Nanobody designs against a Bacillaceae phage portal protein

The target is a phage portal protein from Bacillaceae, possibly a single domain of it: MDITFSSEDRKEVLKLPIVPPDLQWDRPNNNVTLETINGEIRLIGKKKLMSLSISSFFPNKEYNFARSNVRGRYAVGFFAKWKNSGKPIRMAITNDNRETLLSILVSIDNFNHGFDRAGDTTYTLDLTEYIKLKV

The starting nanobody, numbered sequentially along its chain: QVQLQESGGGLVQPGGSLRLSCAASGSVSSIFMSGWYRQVPGKERELVATILRNGRTNFADSARGRFTISRGNAKNTVYLQMNNLKPEDTAVYYCWSFGRGPDPSYTWGQGTQVTVSS

Predicted structure:
């Protein structure tokens, strides 16, 4: 299973080198209300924004088991830029057959990072599903 | 917090075997990956083997086919079985674990010396 982040224009890409074997999802129910032109309100259903927390690391060396060679310096810059921009990024999850299991826009709620004594960049990345509103 | 305790190092002849153990205690439910590094003085550390919570394992090329990594049934102990040991395997072996949390980091043991006589 691979997790790939990209800018909306797909010019900046980050594939996670170390993917946790289980992901902790949270998708509680939520009411969604749309207002029509004449002020009518319609309850469309119960859906809450999905959230996800990823804790892992970026190796400081190339390893044959890593899914990419992304290093911590690039990753820190990538997530800091997009968190500070307020713009969403795309998260894609693919299986080993390159089939897309999930492709959604997300906002970055938190990116906490540090170094361990082996020089790897450790992190926790908190994400929330981003839904663009139609005008 | 997680604490790690290594054991099983020692002196062995070339071609011999050793089994290293790493017992984890504390907040062990957060751990999703464990493994072993080794370090020879004056050289960079080398990742030897990894094991994920789901049981998937990986090995450095230098260890592949000679070493195995496993988890005990209690799931808080990780083992490195080292067979057909060579003088080049002489190093300090460090157990480590990586866990989820708001401030994620490796937890490292103090290391256990493995010496393969030349």
């Amino acid at each position: 299973m691979d997790i790939t982040f990209s800018s909306e224009d797909r010019k900046e890409v980050l594939k996670l080198p170390i993917v946790p074997p289980d992901l902790q999802w949270d998708r509680p129910n939520n009411n969604v209300t749309l207002e029509t032109i004449n002020g009518e309100i319609r309850l469309i259903g119960k859906k809450k924004l999905m959230s996800l927390s990823i804790s892992s690391f970026f190796p400081n060396k190339e390893y044959n088991f890593a899914r990419s060679n992304v290093r911590g310096r690039y990753a820190v810059g990538f997530f800091a830029k997009w968190k500070n921009s307020g713009k969403p990024i795309r998260m894609a999850i693919t299986n080993d057959n390159r089939e897309t299991l999930l492709s959604i826009l997300v906002s970055i709620d938190n990116f906490n990072h540090g170094f361990d004594r082996a020089g790897d960049t450790t992190y926790t990345l908190d994400l929330t599903e981003y839904i663009k509103l139609k005008v | 917090q997680v604490q790690l305790q290594e054991s099983g190092g020692g002196l062995v002849q070339p071609g011999g075997s050793l089994r290293l153990s790493c017992a984890a205690s504390g907040s062990v439910s957060s751990i999703f990956m464990s493994g072993w590094y080794r370090q020879v003085p004056g050289k960079e550390r080398e990742l030897v083997a990894t094991i994920l919570r789901n049981g998937r394992t990986n090995f450095a090329d230098s260890a592949r086919g000679r070493f195995t990594i496993s988890r005990g049934n209690a799931k808080n102990t990780v083992y490195l079985q080292m067979n057909n040991l060579k003088p080049e395997d002489t190093a300090v072996y460090y157990c480590w674990s990586f866990g989820r949390g708001p401030d994620p980091s490796y937890t490292w043991g103090q290391g256990t010396q493995v010496t393969v006589s030349s």

None of these binders has been made or tested, and all structures and binding effects are computed predictions.

Design 1. The substitutions are p.Phe32Ile in CDR1 and p.Pro102His, p.Pro104Gly and p.Tyr106Lys in CDR3. Phe32 lies against target Pro20, Pro21, Ser55 and Ser56, Pro102 makes a backbone hydrogen bond to target Asn112, and Pro104 rests on target Tyr123. Tyr106 contacts target Phe57 and Asp116 and hydrogen-bonds to Asp120. Predicted binding is much stronger, and this becomes the running best. Lys106 keeps the Phe57 contact and forms salt bridges with both aspartates, while the Gly104 backbone bonds to target Thr124. Ile32 retains only Pro21, and His102 makes little contact. Binder Met33 gains target Ile18 and binder Tyr37 bonds to Asp120, though the framework lets go of target Lys61. A positive charge beside the aspartates is an attractive explanation, but no substitution is isolated.

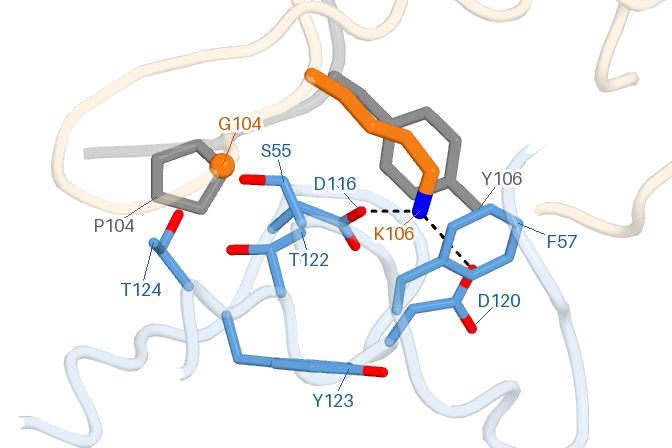
The p.Tyr106Lys and p.Pro104Gly substitutions near target Phe57, Asp116, Asp120 and Thr124, with old side chains gray, new ones orange and target residues blue. Here and below, any dashes link polar atoms that lie close in one sampled model; some don't hold up in repeat predictions, and the text doesn't count them.

Design 2. Here p.Gly104Leu and p.Lys106Tyr replace the glycine bonded to target Thr124 and the lysine paired with target Asp116 and Asp120. Predicted binding is far weaker, and the running best stands. The model cannot place this nanobody reliably, so there are no new contacts to read. Tyrosine cannot make the salt bridges, but the leucine may also contribute.

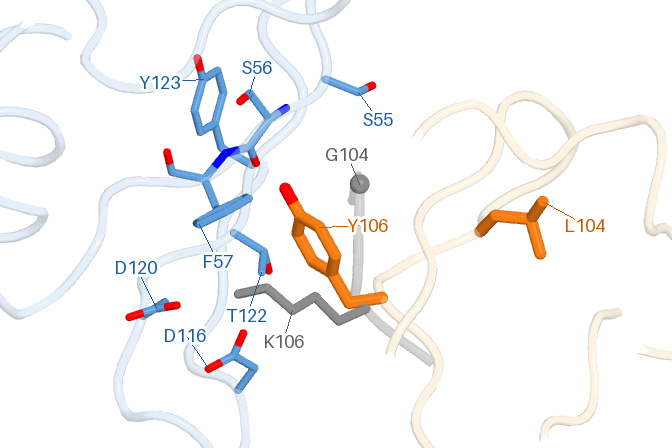
The p.Lys106Tyr and p.Gly104Leu substitutions laid onto the earlier pose, near target Phe57, Asp116, Asp120 and Thr122.

Design 3. This combines p.Met33Arg, p.His102Asp, p.Gly104Pro and p.Lys106Tyr. Met33 sits against target Ile18 and Phe57, His102 grazes target Asn112 and Thr124, and Gly104 and Lys106 hold the target's Thr124 and aspartates, respectively. The result is much weaker predicted binding, and nothing is kept. No dependable binding mode emerges. Arginine would bring charge to a hydrophobic patch, and proline lacks a backbone NH to donate, but the effects cannot be separated.

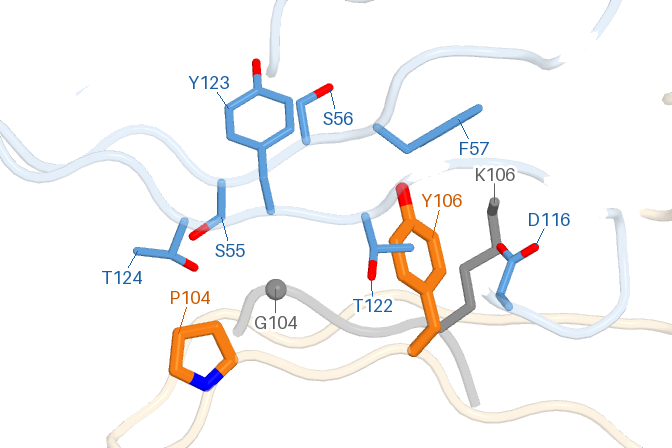
The p.Lys106Tyr and p.Gly104Pro substitutions laid onto the earlier pose, near target Phe57, Asp116 and Thr124.

Design 4. CDR2 takes p.Asn58Gly and p.Phe59Asn, and CDR3 takes p.Phe98Tyr and p.Gly104Glu. Asn58 rests on target Phe65, Phe59 skims target Asn64 and Phe65, Phe98 covers target Ser55, Ser56, Phe57 and Thr122, and Gly104 bonds to target Thr124. Predicted binding weakens sharply, so the running best is unchanged. The placement is again uncertain. Crowding by the added hydroxyl at 98 and a loosened CDR2 are among the possible causes.

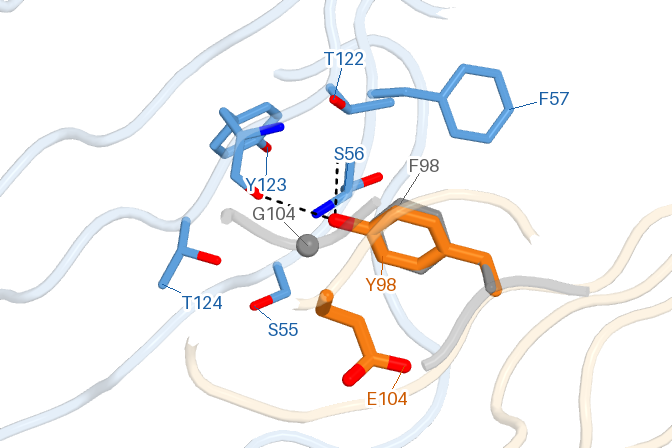
The p.Phe98Tyr and p.Gly104Glu substitutions, with target Ser55, Ser56, Phe57, Thr122 and Thr124.

Design 5. On its own, p.Met33Thr shortens the CDR1 side chain that reaches target Ile18 and Phe57. Predicted binding is far weaker, and methionine stays. The nanobody settles in a different orientation, with Thr33 only brushing target Ser55. A short, branched, polar residue probably cannot fill the hydrophobic space that the flexible methionine spans.

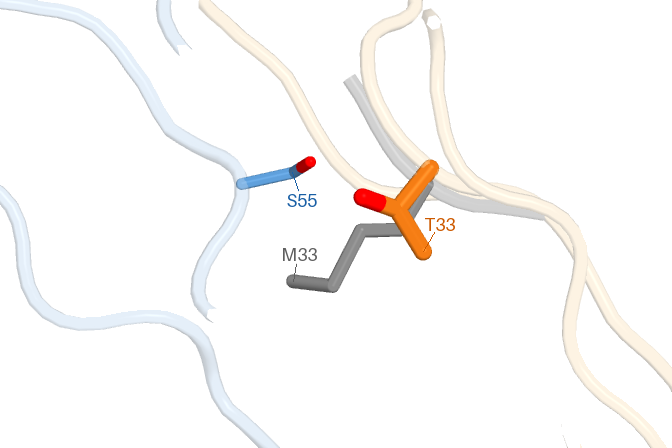
The p.Met33Thr substitution near target Ser55, with the old binder laid onto the new pose.

Design 6. The substitution p.Gly101Ala adds a methyl group to a CDR3 residue whose backbone hydrogen-bonds to target Thr124. Predicted binding is weaker, and the glycine is retained. Ala101 loses that bond and makes only glancing contact with target Ser55 and Thr124, while binder Arg56 comes close to the like-charged target Arg67. The loop likely needs glycine's small size or backbone freedom to approach the strand.

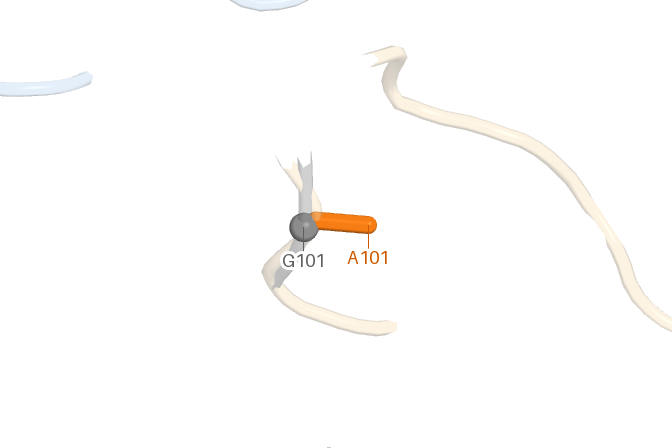
The p.Gly101Ala substitution, with no target residue close enough to be drawn.

Design 7. CDR3 receives p.Gly101Ser, p.His102Gly, p.Gly104Pro and p.Lys106Tyr. Both glycines bond through their backbones to target Thr124, His102 is at the fringe of the interface, and Lys106 pairs with target Asp116 and Asp120. Much weaker predicted binding rules this design out. It has no reliable docked position. As in designs 2 and 3, tyrosine returns at 106 and position 104 changes too, and design 6 suggests a further cost from replacing Gly101.

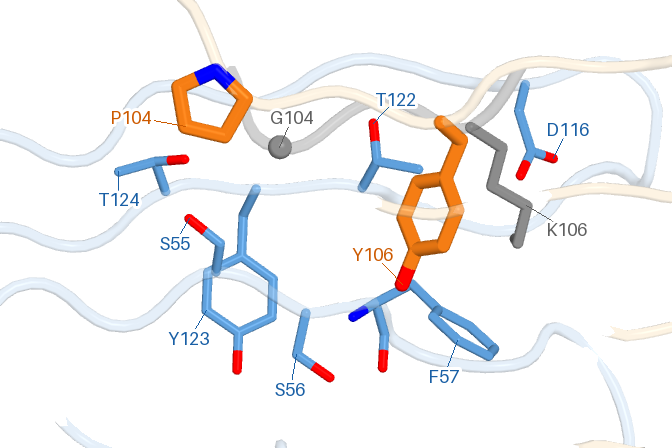
The p.Lys106Tyr and p.Gly104Pro substitutions laid onto the earlier pose, beside target Phe57, Asp116, Tyr123 and Thr124.

Design 8. In CDR2, p.Leu52Tyr replaces a leucine that leans on target Pro21. Predicted binding is stronger, giving a new running best. Tyr52 has the same partner, so the contacts alone do not explain the gain. Aromatic rings stack well on proline, and the broader face may cover Pro21 better.

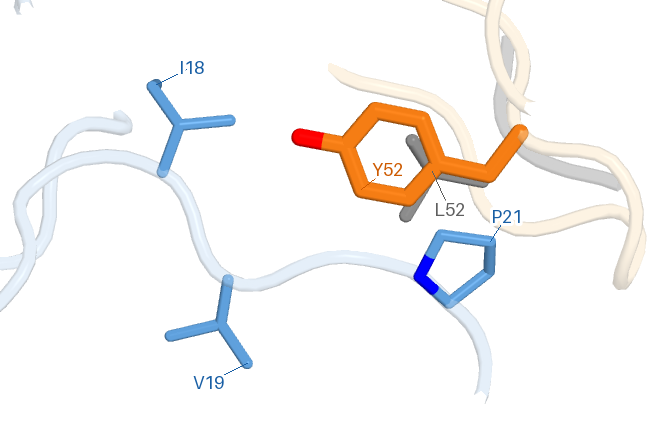
The p.Leu52Tyr substitution, with target Ile18, Val19 and Pro21.

Design 9. Next come p.Asn54Asp, at a CDR2 residue touching target Pro21, and p.Gly104Tyr, at the CDR3 glycine bonded to target Thr124. Predicted binding strengthens again, and both enter the running best. Asp54 still touches Pro21. Tyr104 spreads over target Asn112, His113, Thr122 and Tyr123, and its backbone now bonds to Thr122. Binder Met33, Leu47 and Tyr52 gain target Pro20, Phe57 and Ile18, respectively. Broader coverage of the strands may help, though the aspartate's share is unknown.

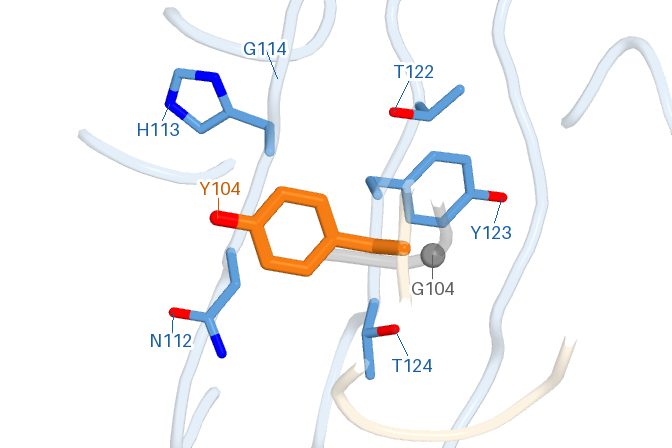
The p.Gly104Tyr substitution, with target Asn112, His113, Thr122 and Tyr123.

Design 10. The substitution p.Asp103Pro alters a CDR3 residue with no persistent target contact. The design is set aside, as predicted binding is weaker. Pro103 finds no steady partner either, but binder Gly101 loses its bond to target Thr124, and binder Met33 and Leu47 lose target Pro20 and Phe57. Next to Tyr104, proline may constrain the loop in an unhelpful shape.

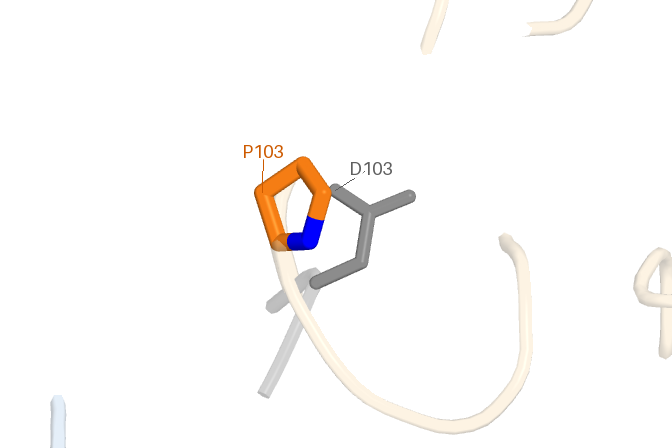
The p.Asp103Pro substitution, with no target residue near enough to be drawn.

Design 11. With p.Arg53Lys, a different base replaces the CDR2 arginine that forms a salt bridge with target Asp22. Predicted binding is essentially unchanged, and the running best keeps arginine. Lys53 loses the bridge and only grazes target Pro21. The ion pair seems dispensable, perhaps because binder Arg100 also engages Asp22.

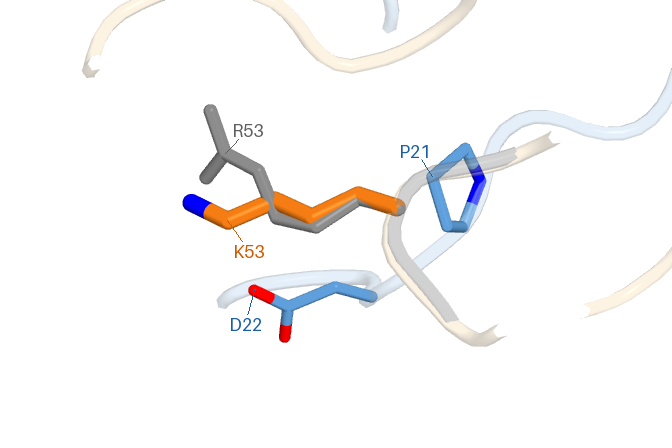
The p.Arg53Lys substitution, with target Pro21 and Asp22.

Design 12. The substitution p.Tyr104Gln removes the ring lying over target Asn112, His113, Thr122 and Tyr123. There is little change in predicted binding, and tyrosine stays. Gln104 trades His113 for target Thr124 and keeps the other contacts, including the backbone bond to Thr122. This position evidently does not require an aromatic residue.

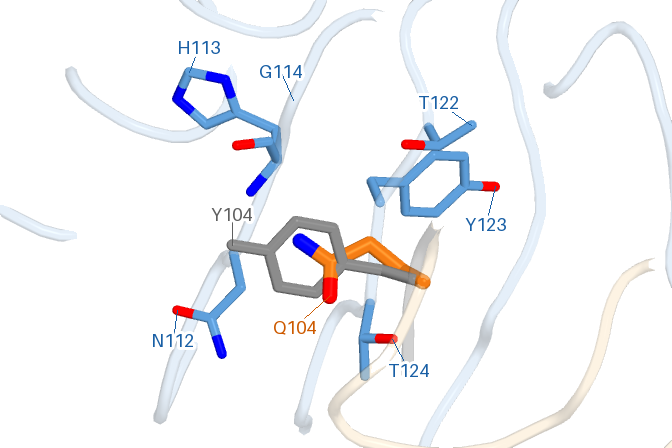
The p.Tyr104Gln substitution, with target Asn112, His113, Thr122, Tyr123 and Thr124.

Design 13. Now p.Asp103Pro is paired with p.Tyr104Gly, changing both the unengaged aspartate and the tyrosine covering target Asn112, His113, Thr122 and Tyr123. Predicted binding holds about level, and neither is adopted. Pro103 takes over Asn112, His113 and Tyr123, while the Gly104 backbone bonds to target Thr122 and Thr124. Binder Arg100 loses its bridge to target Asp22, and binder Leu47 leaves target Phe57. The proline that was costly in design 10 is tolerated here, probably because glycine frees the space and lets the loop adjust.

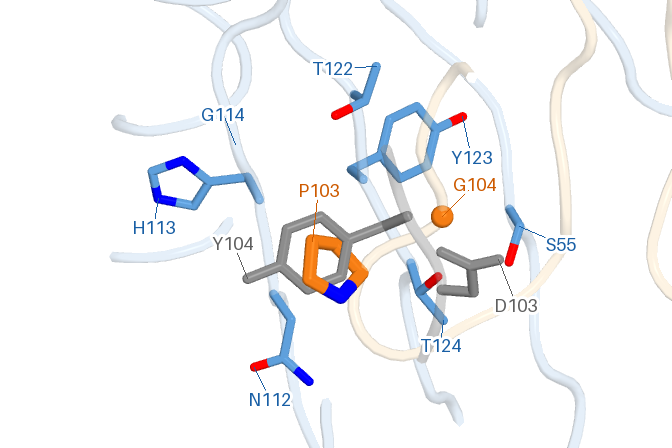
The p.Tyr104Gly and p.Asp103Pro substitutions, with target Asn112, His113, Thr122, Tyr123 and Thr124.

Design 14. In CDR2, p.Asn58Tyr enlarges the residue resting on target Phe65. Predicted binding is much weaker, so asparagine remains. Tyr58 still meets Phe65, but binder Met33 and Leu47 lose target Pro20 and Phe57, and binder Tyr52 exchanges target Ile18 for a hydrogen bond to the backbone of target Val19. The bulky ring may nudge the nanobody off its hydrophobic contacts.

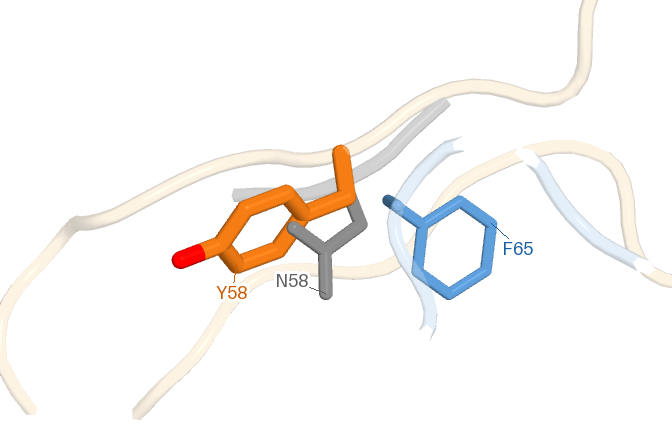
The p.Asn58Tyr substitution, with target Phe65.

Design 15. The substitution p.Phe59Tyr adds a hydroxyl to a CDR2 residue that only skims target Asn64 and Phe65. Predicted binding stays about the same, and the running best is retained. Tyr59 is just as peripheral, which probably explains the indifference. Binder Leu47 loses target Phe57 without apparent cost.

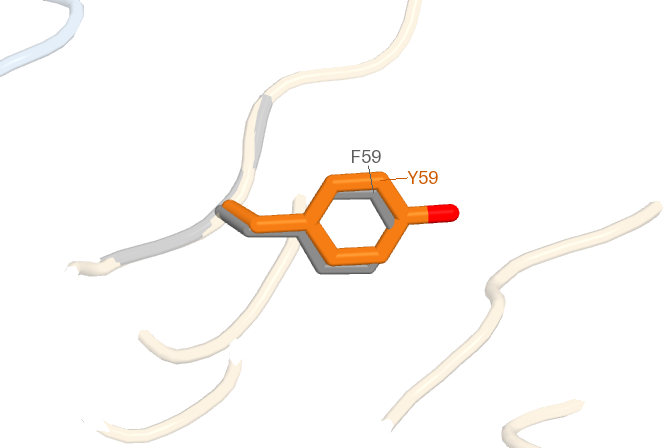
The p.Phe59Tyr substitution, with no target residue close enough to be drawn.

The overall best is design 9, with far stronger predicted binding than the start and a confidently modelled interface. It carries p.Phe32Ile, p.Leu52Tyr, p.Asn54Asp, p.Pro102His, p.Pro104Tyr and p.Tyr106Lys: QVQLQESGGGLVQPGGSLRLSCAASGSVSSIIMSGWYRQVPGKERELVATIYRDGRTNFADSARGRFTISRGNAKNTVYLQMNNLKPEDTAVYYCWSFGRGHDYSKTWGQGTQVTVSS

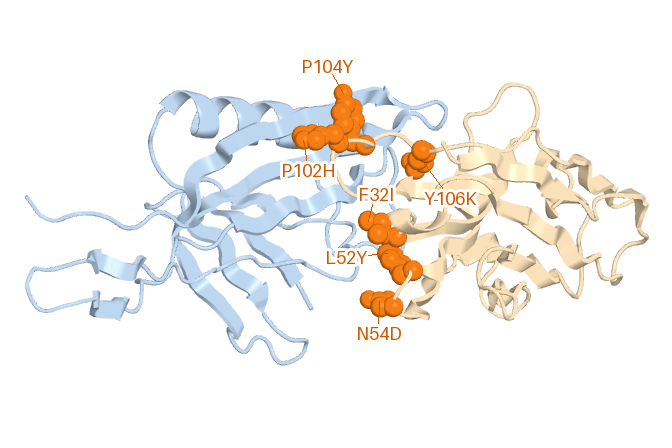
The final complex, with the target pale blue, the binder pale orange and side chains that differ from the start shown as orange spheres.

For this target, the predictions favor hydrophobic cover of its Ile18, Pro20, Pro21 and Phe57, supplied by a long, nonpolar Met33 and an aromatic Tyr52 on the binder. Binder Phe98 lies over target Ser55, Ser56 and Thr122, and framework Tyr37, Leu47 and Trp108 extend the interface, though none is varied alone. A positive Lys106 appears to suit target Asp116 and Asp120, with the caveat that it never changes in isolation.

Along the target strand bearing Thr122 and Thr124, the predictions favor backbone hydrogen bonds from CDR3, with glycine at binder 101. Position 104 accepts tyrosine or glutamine, or glycine after Pro103, and binder positions 53 and 59 tolerate conservative changes. They disfavor a short polar residue at 33, a bulky ring at 58, even a methyl group at 101, and proline at 103 beside Tyr104, along with every tested combination that restores tyrosine at 106.